Student: The target is a heavy-metal-associated domain-containing protein from Bacteroidota: MRSVKKSATMAIAIVTFLAFTAFTNYKTETVKIQTSAVCGSCESTLKTALSKVDGIKSVSLNVDNAVLTVKYDSKQADTDKIRKAISLAGYDADDVKADPTAYENLHSCCKKDAVH

The starting antibody Fv is: VH: QVQLTESGPGLVAPSQSLSITCTVSGFSLTSVDIHWVRQPPGKGLEWLVVITWRGTPFYNSALKSRLSISKDNSKSQVFLKMNSLQTDDTAMYYCARLDADNYWGQGTTLTVSS VL: DIELTQSPATLSVTPGDSVSLSCRASQSIGEHLHWYQQKSHESPRLLIKYAKKLESGIPSRFSGSGSGTDFTLSINSVETEDFGMYFCQQDYRYPSTFGGGTKLEIK

Tutor: Structures and binding effects alike are computed estimates, with no experimental test behind them.

Student: Numbering each chain sequentially, with binder residues marked HC (heavy) or LC (light), what happens with LC Tyr92→Ile and LC Arg93→Pro?

Tutor: LC Tyr92 rests against target Val96 and shares a backbone hydrogen bond with Lys97. LC Arg93 forms salt bridges with target Asp80 and Asp95. The mutant is far less likely to bind, by the model, and has no reliable pose. Proline removes the charge and may distort the loop, though either mutation could be responsible. The starting design remains our reference.

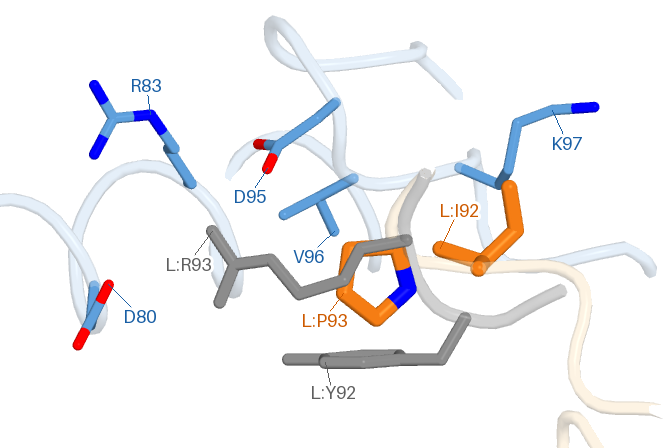
LC Tyr92→Ile and Arg93→Pro are overlaid on the reference pose near target Asp80, Asp95 and Lys97, with old side chains gray, new ones orange and target residues blue. The close-ups each come from a single predicted structure, whose polar contacts are dashed; the text counts only contacts that most of the models share.

Student: What about HC Trp53→Phe?

Tutor: This CDR-H2 tryptophan lies against target Ser36, Val38 and Lys112. Predicted affinity is higher, and the mutant becomes the reference. Phenylalanine keeps those partners, while HC Phe58 reaches target Asp94 and HC Asp33 gains a salt bridge to target Lys112, despite nearing the like-charged Asp92. The smaller ring may let its neighbors settle closer.

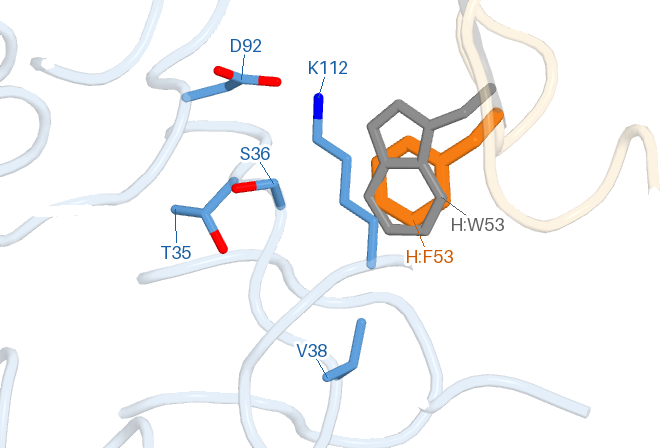
HC Trp53→Phe is shown with target Ser36, Val38 and Lys112.

Student: And LC His32→Tyr with LC Tyr94→Asp?

Tutor: Both original residues touch target Lys97, and LC Tyr94 also contacts target Asp95, bonding backbone to backbone. There is a large predicted loss, with no dependable placement of the antibody. Exchanging a ring for a negative charge beside Asp95 could cause repulsion, but the mutations' effects cannot be separated.

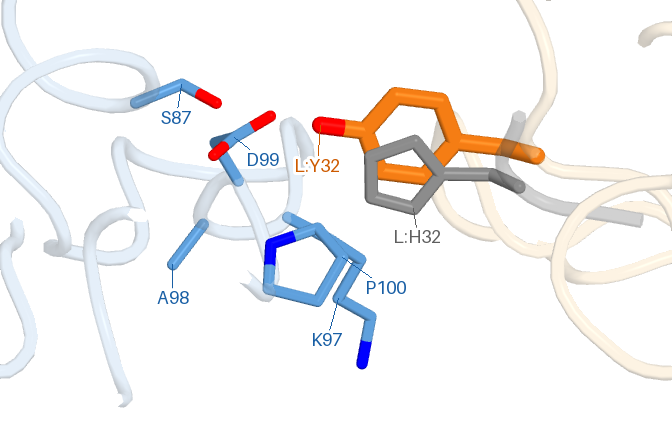
LC His32→Tyr appears beside target Lys97 and Pro100.

Student: How do LC His32→Met and LC Tyr92→Gln fare?

Tutor: Both positions meet target Lys97, the histidine by packing and the tyrosine through its backbone. The pair gives a predicted gain and is carried forward. LC Met32 now lies against target Pro100, and LC Gln92 preserves the backbone bond. The salt bridges to target Lys112 and Asp80 disappear, as does a like-charge approach between LC Arg93 and target Arg83. Flexible, nonpolar methionine plausibly suits the proline ring, although the credit belongs to the pair.

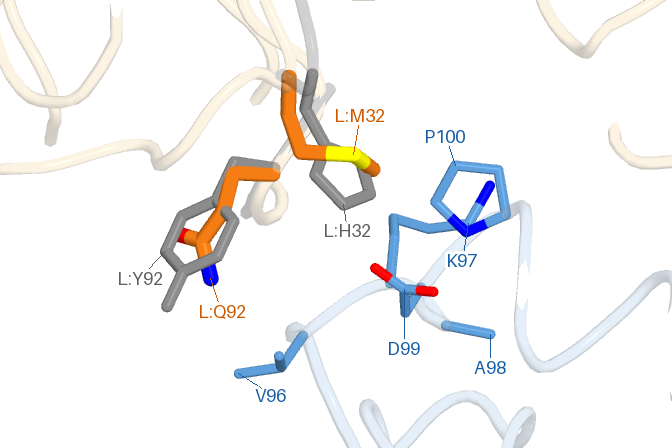
LC His32→Met and Tyr92→Gln are drawn with target Val96, Lys97 and Pro100.

Student: What follows from HC Arg54→Ile and LC Tyr94→Lys?

Tutor: HC Arg54 touches target Ala66. LC Tyr94 lies against target Asp95 and Lys97, and in this reference also hydrogen bonds to the latter. Predicted affinity is much lower. The isoleucine only grazes the target, and LC Lys94 holds Asp95 but loses Lys97. A positive side chain is probably a poor substitute for a ring beside that target lysine.

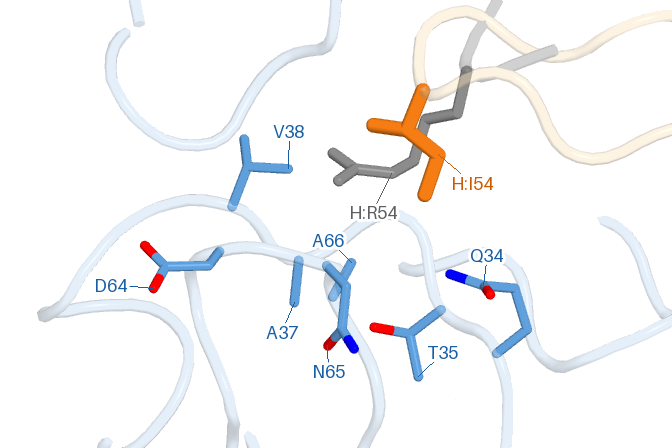
HC Arg54→Ile is shown among target Gln34, Val38, Asn65 and Ala66.

Student: What does LC Tyr94→Phe do alone?

Tutor: The tyrosine offers target Lys97 both packing and a hydrogen bond. With phenylalanine, the antibody is less likely to bind, by the model. Packing and the backbone bond to target Asp95 survive, but the hydrogen bond to Lys97 goes. That suggests the hydroxyl helps here, and new salt bridges from HC Asp33 to target Lys112 and LC Asp91 to target Lys97 do not compensate.

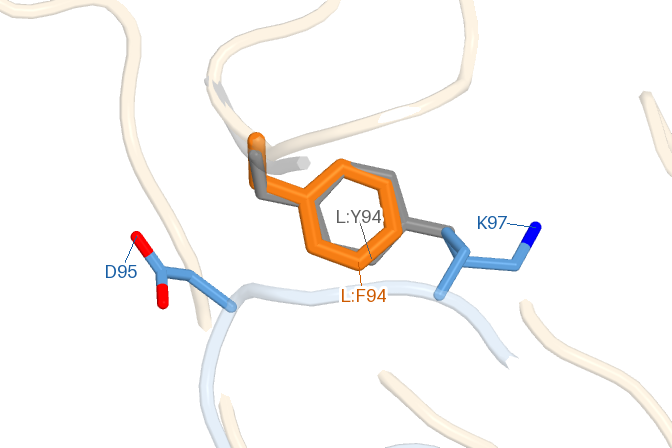
LC Tyr94→Phe appears with target Asp95 and Lys97.

Student: How about HC Arg54→Asn with LC Arg93→Tyr?

Tutor: HC Arg54 meets target Ala66, while LC Arg93 lies along target Asp95 and Val96, pairing with the aspartate's charge. The predicted loss is large, and the pose is too uncertain to read. Removing two positive charges may weaken attraction to the target's acidic loops.

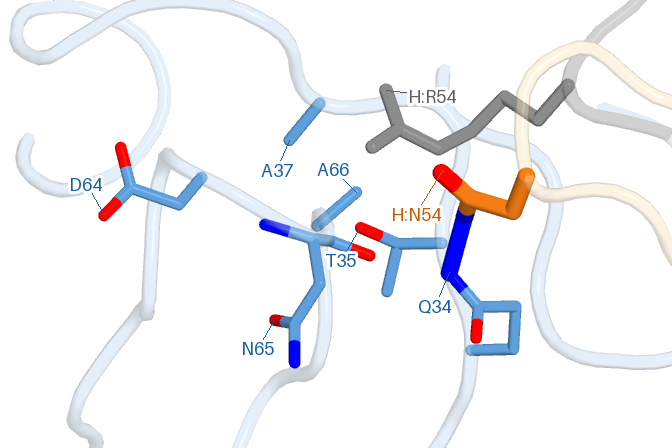
HC Arg54→Asn is drawn near target Ala37, Asp64 and Ala66.

Student: And LC Lys53→Arg with LC Tyr94→Val?

Tutor: LC Lys53, in CDR-L2, has no consistent partner, whereas LC Tyr94 spans target Asp95 and Lys97. By the model, this mutant is much less likely to bind. The arginine merely brushes target Thr101. Valine keeps Asp95 but loses Lys97, and both HC Phe58 and LC Arg93 stop packing against target Asp95. A short, branched side chain seems unable to fill the ring's place.

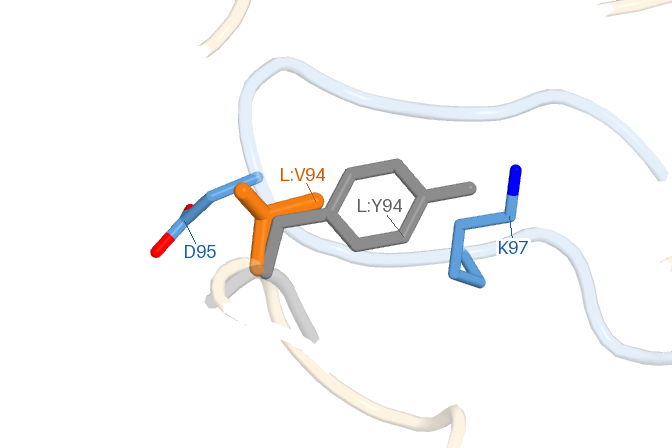
LC Tyr94→Val is shown beside target Asp95 and Lys97.

Student: What comes of HC Phe53→Tyr and LC Arg93→Lys?

Tutor: The phenylalanine contacts target Ser36, Val38 and Lys112, and the arginine forms a salt bridge with target Asp95. Predicted affinity is lower. HC Tyr53 retains only Lys112, and LC Lys93 keeps its packing but loses the bridge. The added hydroxyl may fit poorly near Val38, and lysine may lack the reach and geometry of arginine.

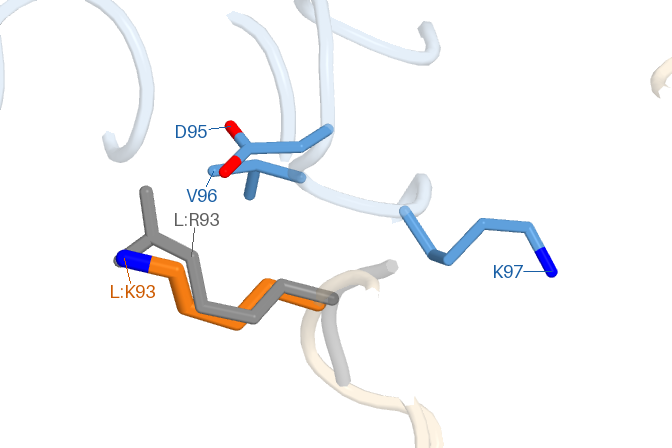
LC Arg93→Lys appears alongside target Asp95, Val96 and Lys97.

Student: What about HC Ser31→Gln with HC Arg54→Tyr?

Tutor: The serine, in CDR-H1, touches target Asp113, and the arginine touches target Ala66. The result is a predicted loss. Glutamine maintains its contact, but tyrosine leaves Ala66 and only skims target Gln34 and Thr35, making it the likelier, though unproven, cause.

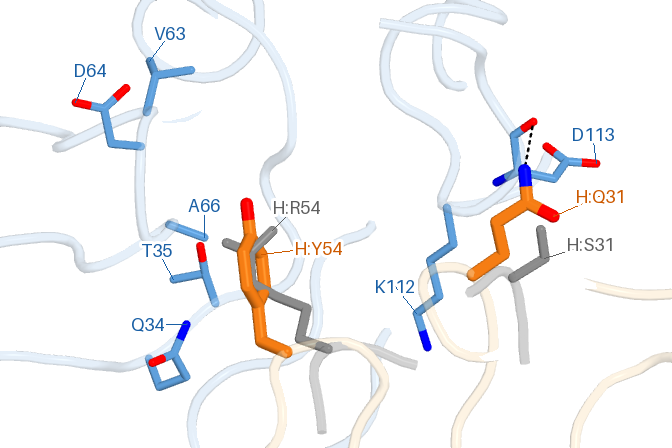
HC Ser31→Gln and Arg54→Tyr are drawn with target Gln34, Thr35, Ala66 and Asp113.

Student: Suppose HC Arg54→Tyr comes with HC Phe53→Tyr instead?

Tutor: Together the original residues cover target Ser36, Val38, Ala66 and Lys112. Binding is less likely, by the model. HC Tyr54 settles against target Gln34 instead of Ala66, and HC Tyr53 again loses target Val38. That recurring loss suggests the nonpolar contact matters, although neither tyrosine is tested alone.

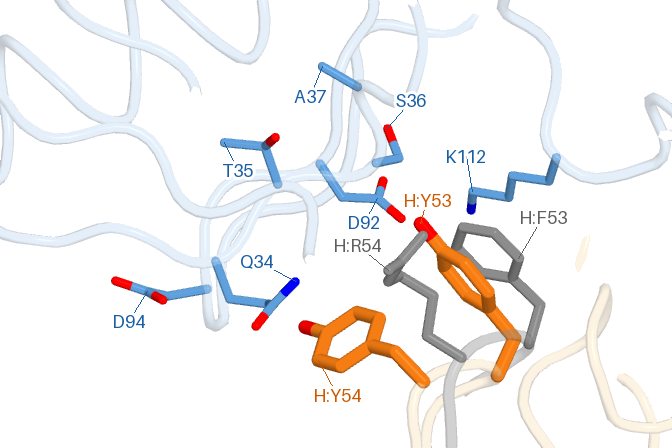
HC Phe53→Tyr and Arg54→Tyr are shown near target Gln34, Ser36 and Lys112.

Student: How do LC Met32→Trp and LC Tyr94→Trp turn out?

Tutor: The methionine rests on target Pro100, and the tyrosine on target Asp95 and Lys97. Predicted affinity is far lower, and no trustworthy pose emerges. Two bulky indole rings might crowd this target loop, but there are no contacts to confirm that.

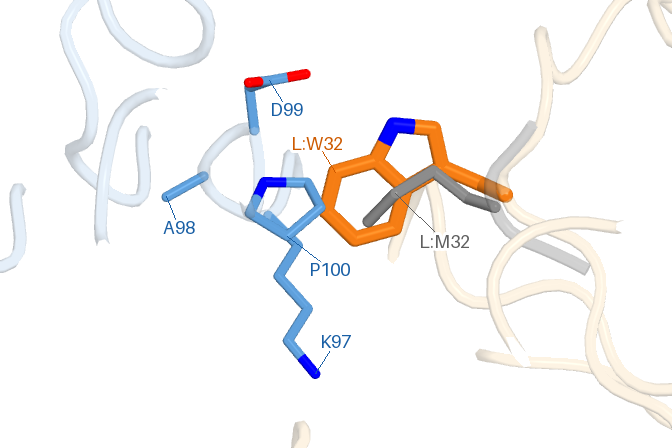
LC Met32→Trp appears with target Lys97 through Pro100.

Student: And HC Asp33→Phe with LC Tyr50→Phe?

Tutor: HC Asp33 forms a salt bridge with target Lys97 while sitting near the like-charged Asp92. LC Tyr50 leans on target Pro100. This brings a large predicted loss, leaving the binding arrangement unresolved. Losing the bridge and adding bulk probably cost more than relieving the repulsion saves, though the missing LC hydroxyl could contribute.

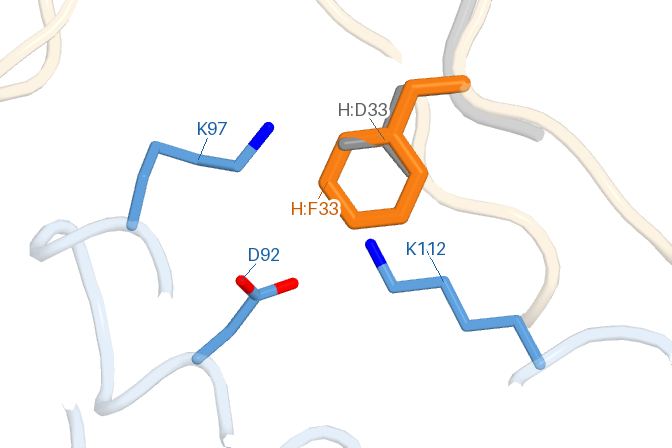
HC Asp33→Phe is overlaid on the reference pose beside target Asp92, Lys97 and Lys112.

Student: What happens with HC Ile34→Val and HC Thr52→Gln?

Tutor: Neither original residue contacts the target consistently. The mutant is more likely to bind, by the model, and becomes the reference. HC Val34 still has no steady partner, and HC Gln52 only brushes target Asp92 and Asp94. HC Asp33 regains its bridge to target Lys112, while LC Tyr94 loses its hydrogen bond to target Lys97, so that bond appears dispensable. The loops may adjust subtly, but the contacts do not clearly explain the gain.

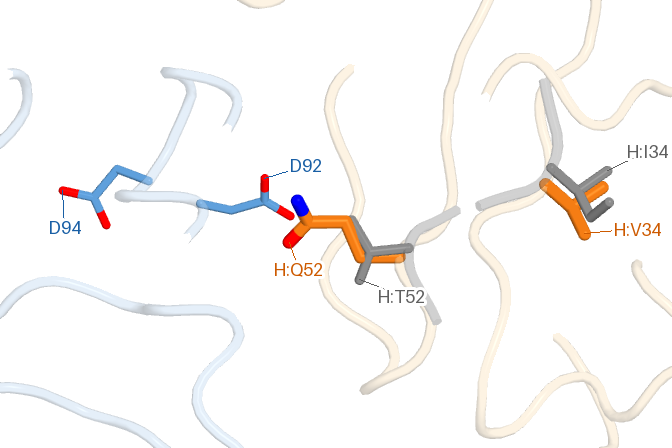
HC Ile34→Val and Thr52→Gln are drawn with target Asp92 and Asp94.

Student: What about LC Tyr50→Ser and LC Arg93→Asn?

Tutor: The tyrosine meets target Pro100, and the arginine holds target Asp95 and Val96. Predicted affinity is much lower. The pose shifts, the arginine's salt bridge is gone, and both replacements scarcely reach those partners. Shorter side chains presumably loosen the hold at both ends of this target segment.

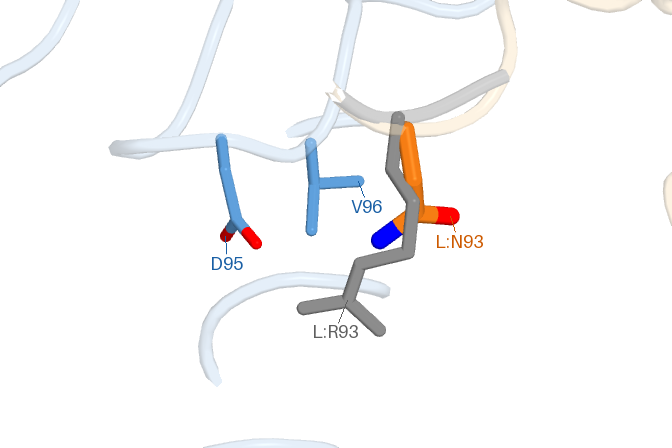
LC Arg93→Asn is shown next to target Asp95 and Val96.

Student: And HC Ser31→Arg with LC Asp91→His?

Tutor: The serine now fits against target Asp113 and His116, while the aspartate lightly touches target Lys97. The pair gives a predicted loss. HC Arg31 trades that packing for a hydrogen bond to the backbone of target Lys111, and LC His91 remains marginal. New interactions elsewhere, including a salt bridge from HC Asp99 to target Lys97, do not rescue it. The lost packing may matter, as may removing a negative charge near Lys97.

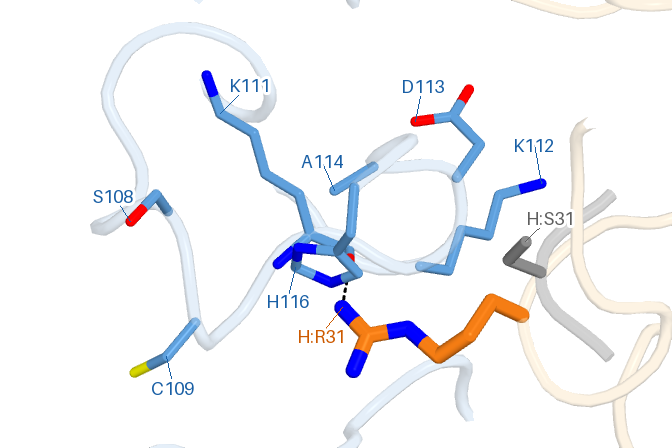
HC Ser31→Arg appears among target Lys111, Asp113 and His116.

Student: Which design comes out best overall?

Tutor: The one carrying HC Ile34→Val, Thr52→Gln and Trp53→Phe, plus LC His32→Met and Tyr92→Gln. Its predicted affinity is far higher than the starting design's, and its interface is modeled with confidence: VH: QVQLTESGPGLVAPSQSLSITCTVSGFSLTSVDVHWVRQPPGKGLEWLVVIQFRGTPFYNSALKSRLSISKDNSKSQVFLKMNSLQTDDTAMYYCARLDADNYWGQGTTLTVSS VL: DIELTQSPATLSVTPGDSVSLSCRASQSIGEMLHWYQQKSHESPRLLIKYAKKLESGIPSRFSGSGSGTDFTLSINSVETEDFGMYFCQQDQRYPSTFGGGTKLEIK

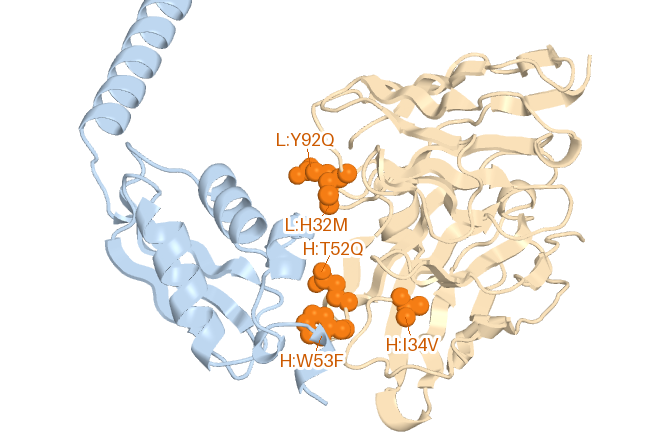
The whole final complex shows the target in pale blue and the binder in pale orange, with side chains that differ from the start as orange spheres.

Student: So what does this target want from a binder?

Tutor: The predictions favor a firm hold on the target stretch from Asp95 to Pro100. In CDR-L3, LC positions 92 and 94 supply backbone hydrogen bonds, LC Arg93 pairs with target Asp95, and LC Tyr94 lays its ring against target Lys97. LC Met32 and LC Tyr50 give target Pro100 a nonpolar surface.

On the heavy chain, they favor an acidic HC Asp33 between target Lys97 and Lys112, a plain aromatic HC Phe53 against target Val38, a long HC Arg54 reaching target Ala66 and the Ala37 backbone, and a small HC Ser31 beside target Asp113 and His116.

They disfavor replacing LC Tyr94, even with phenylalanine. On the less certain evidence of paired mutations, they also argue against replacing either arginine or HC Asp33, adding a hydroxyl at HC 53, shrinking LC Tyr50, or putting a large aromatic ring at LC 32.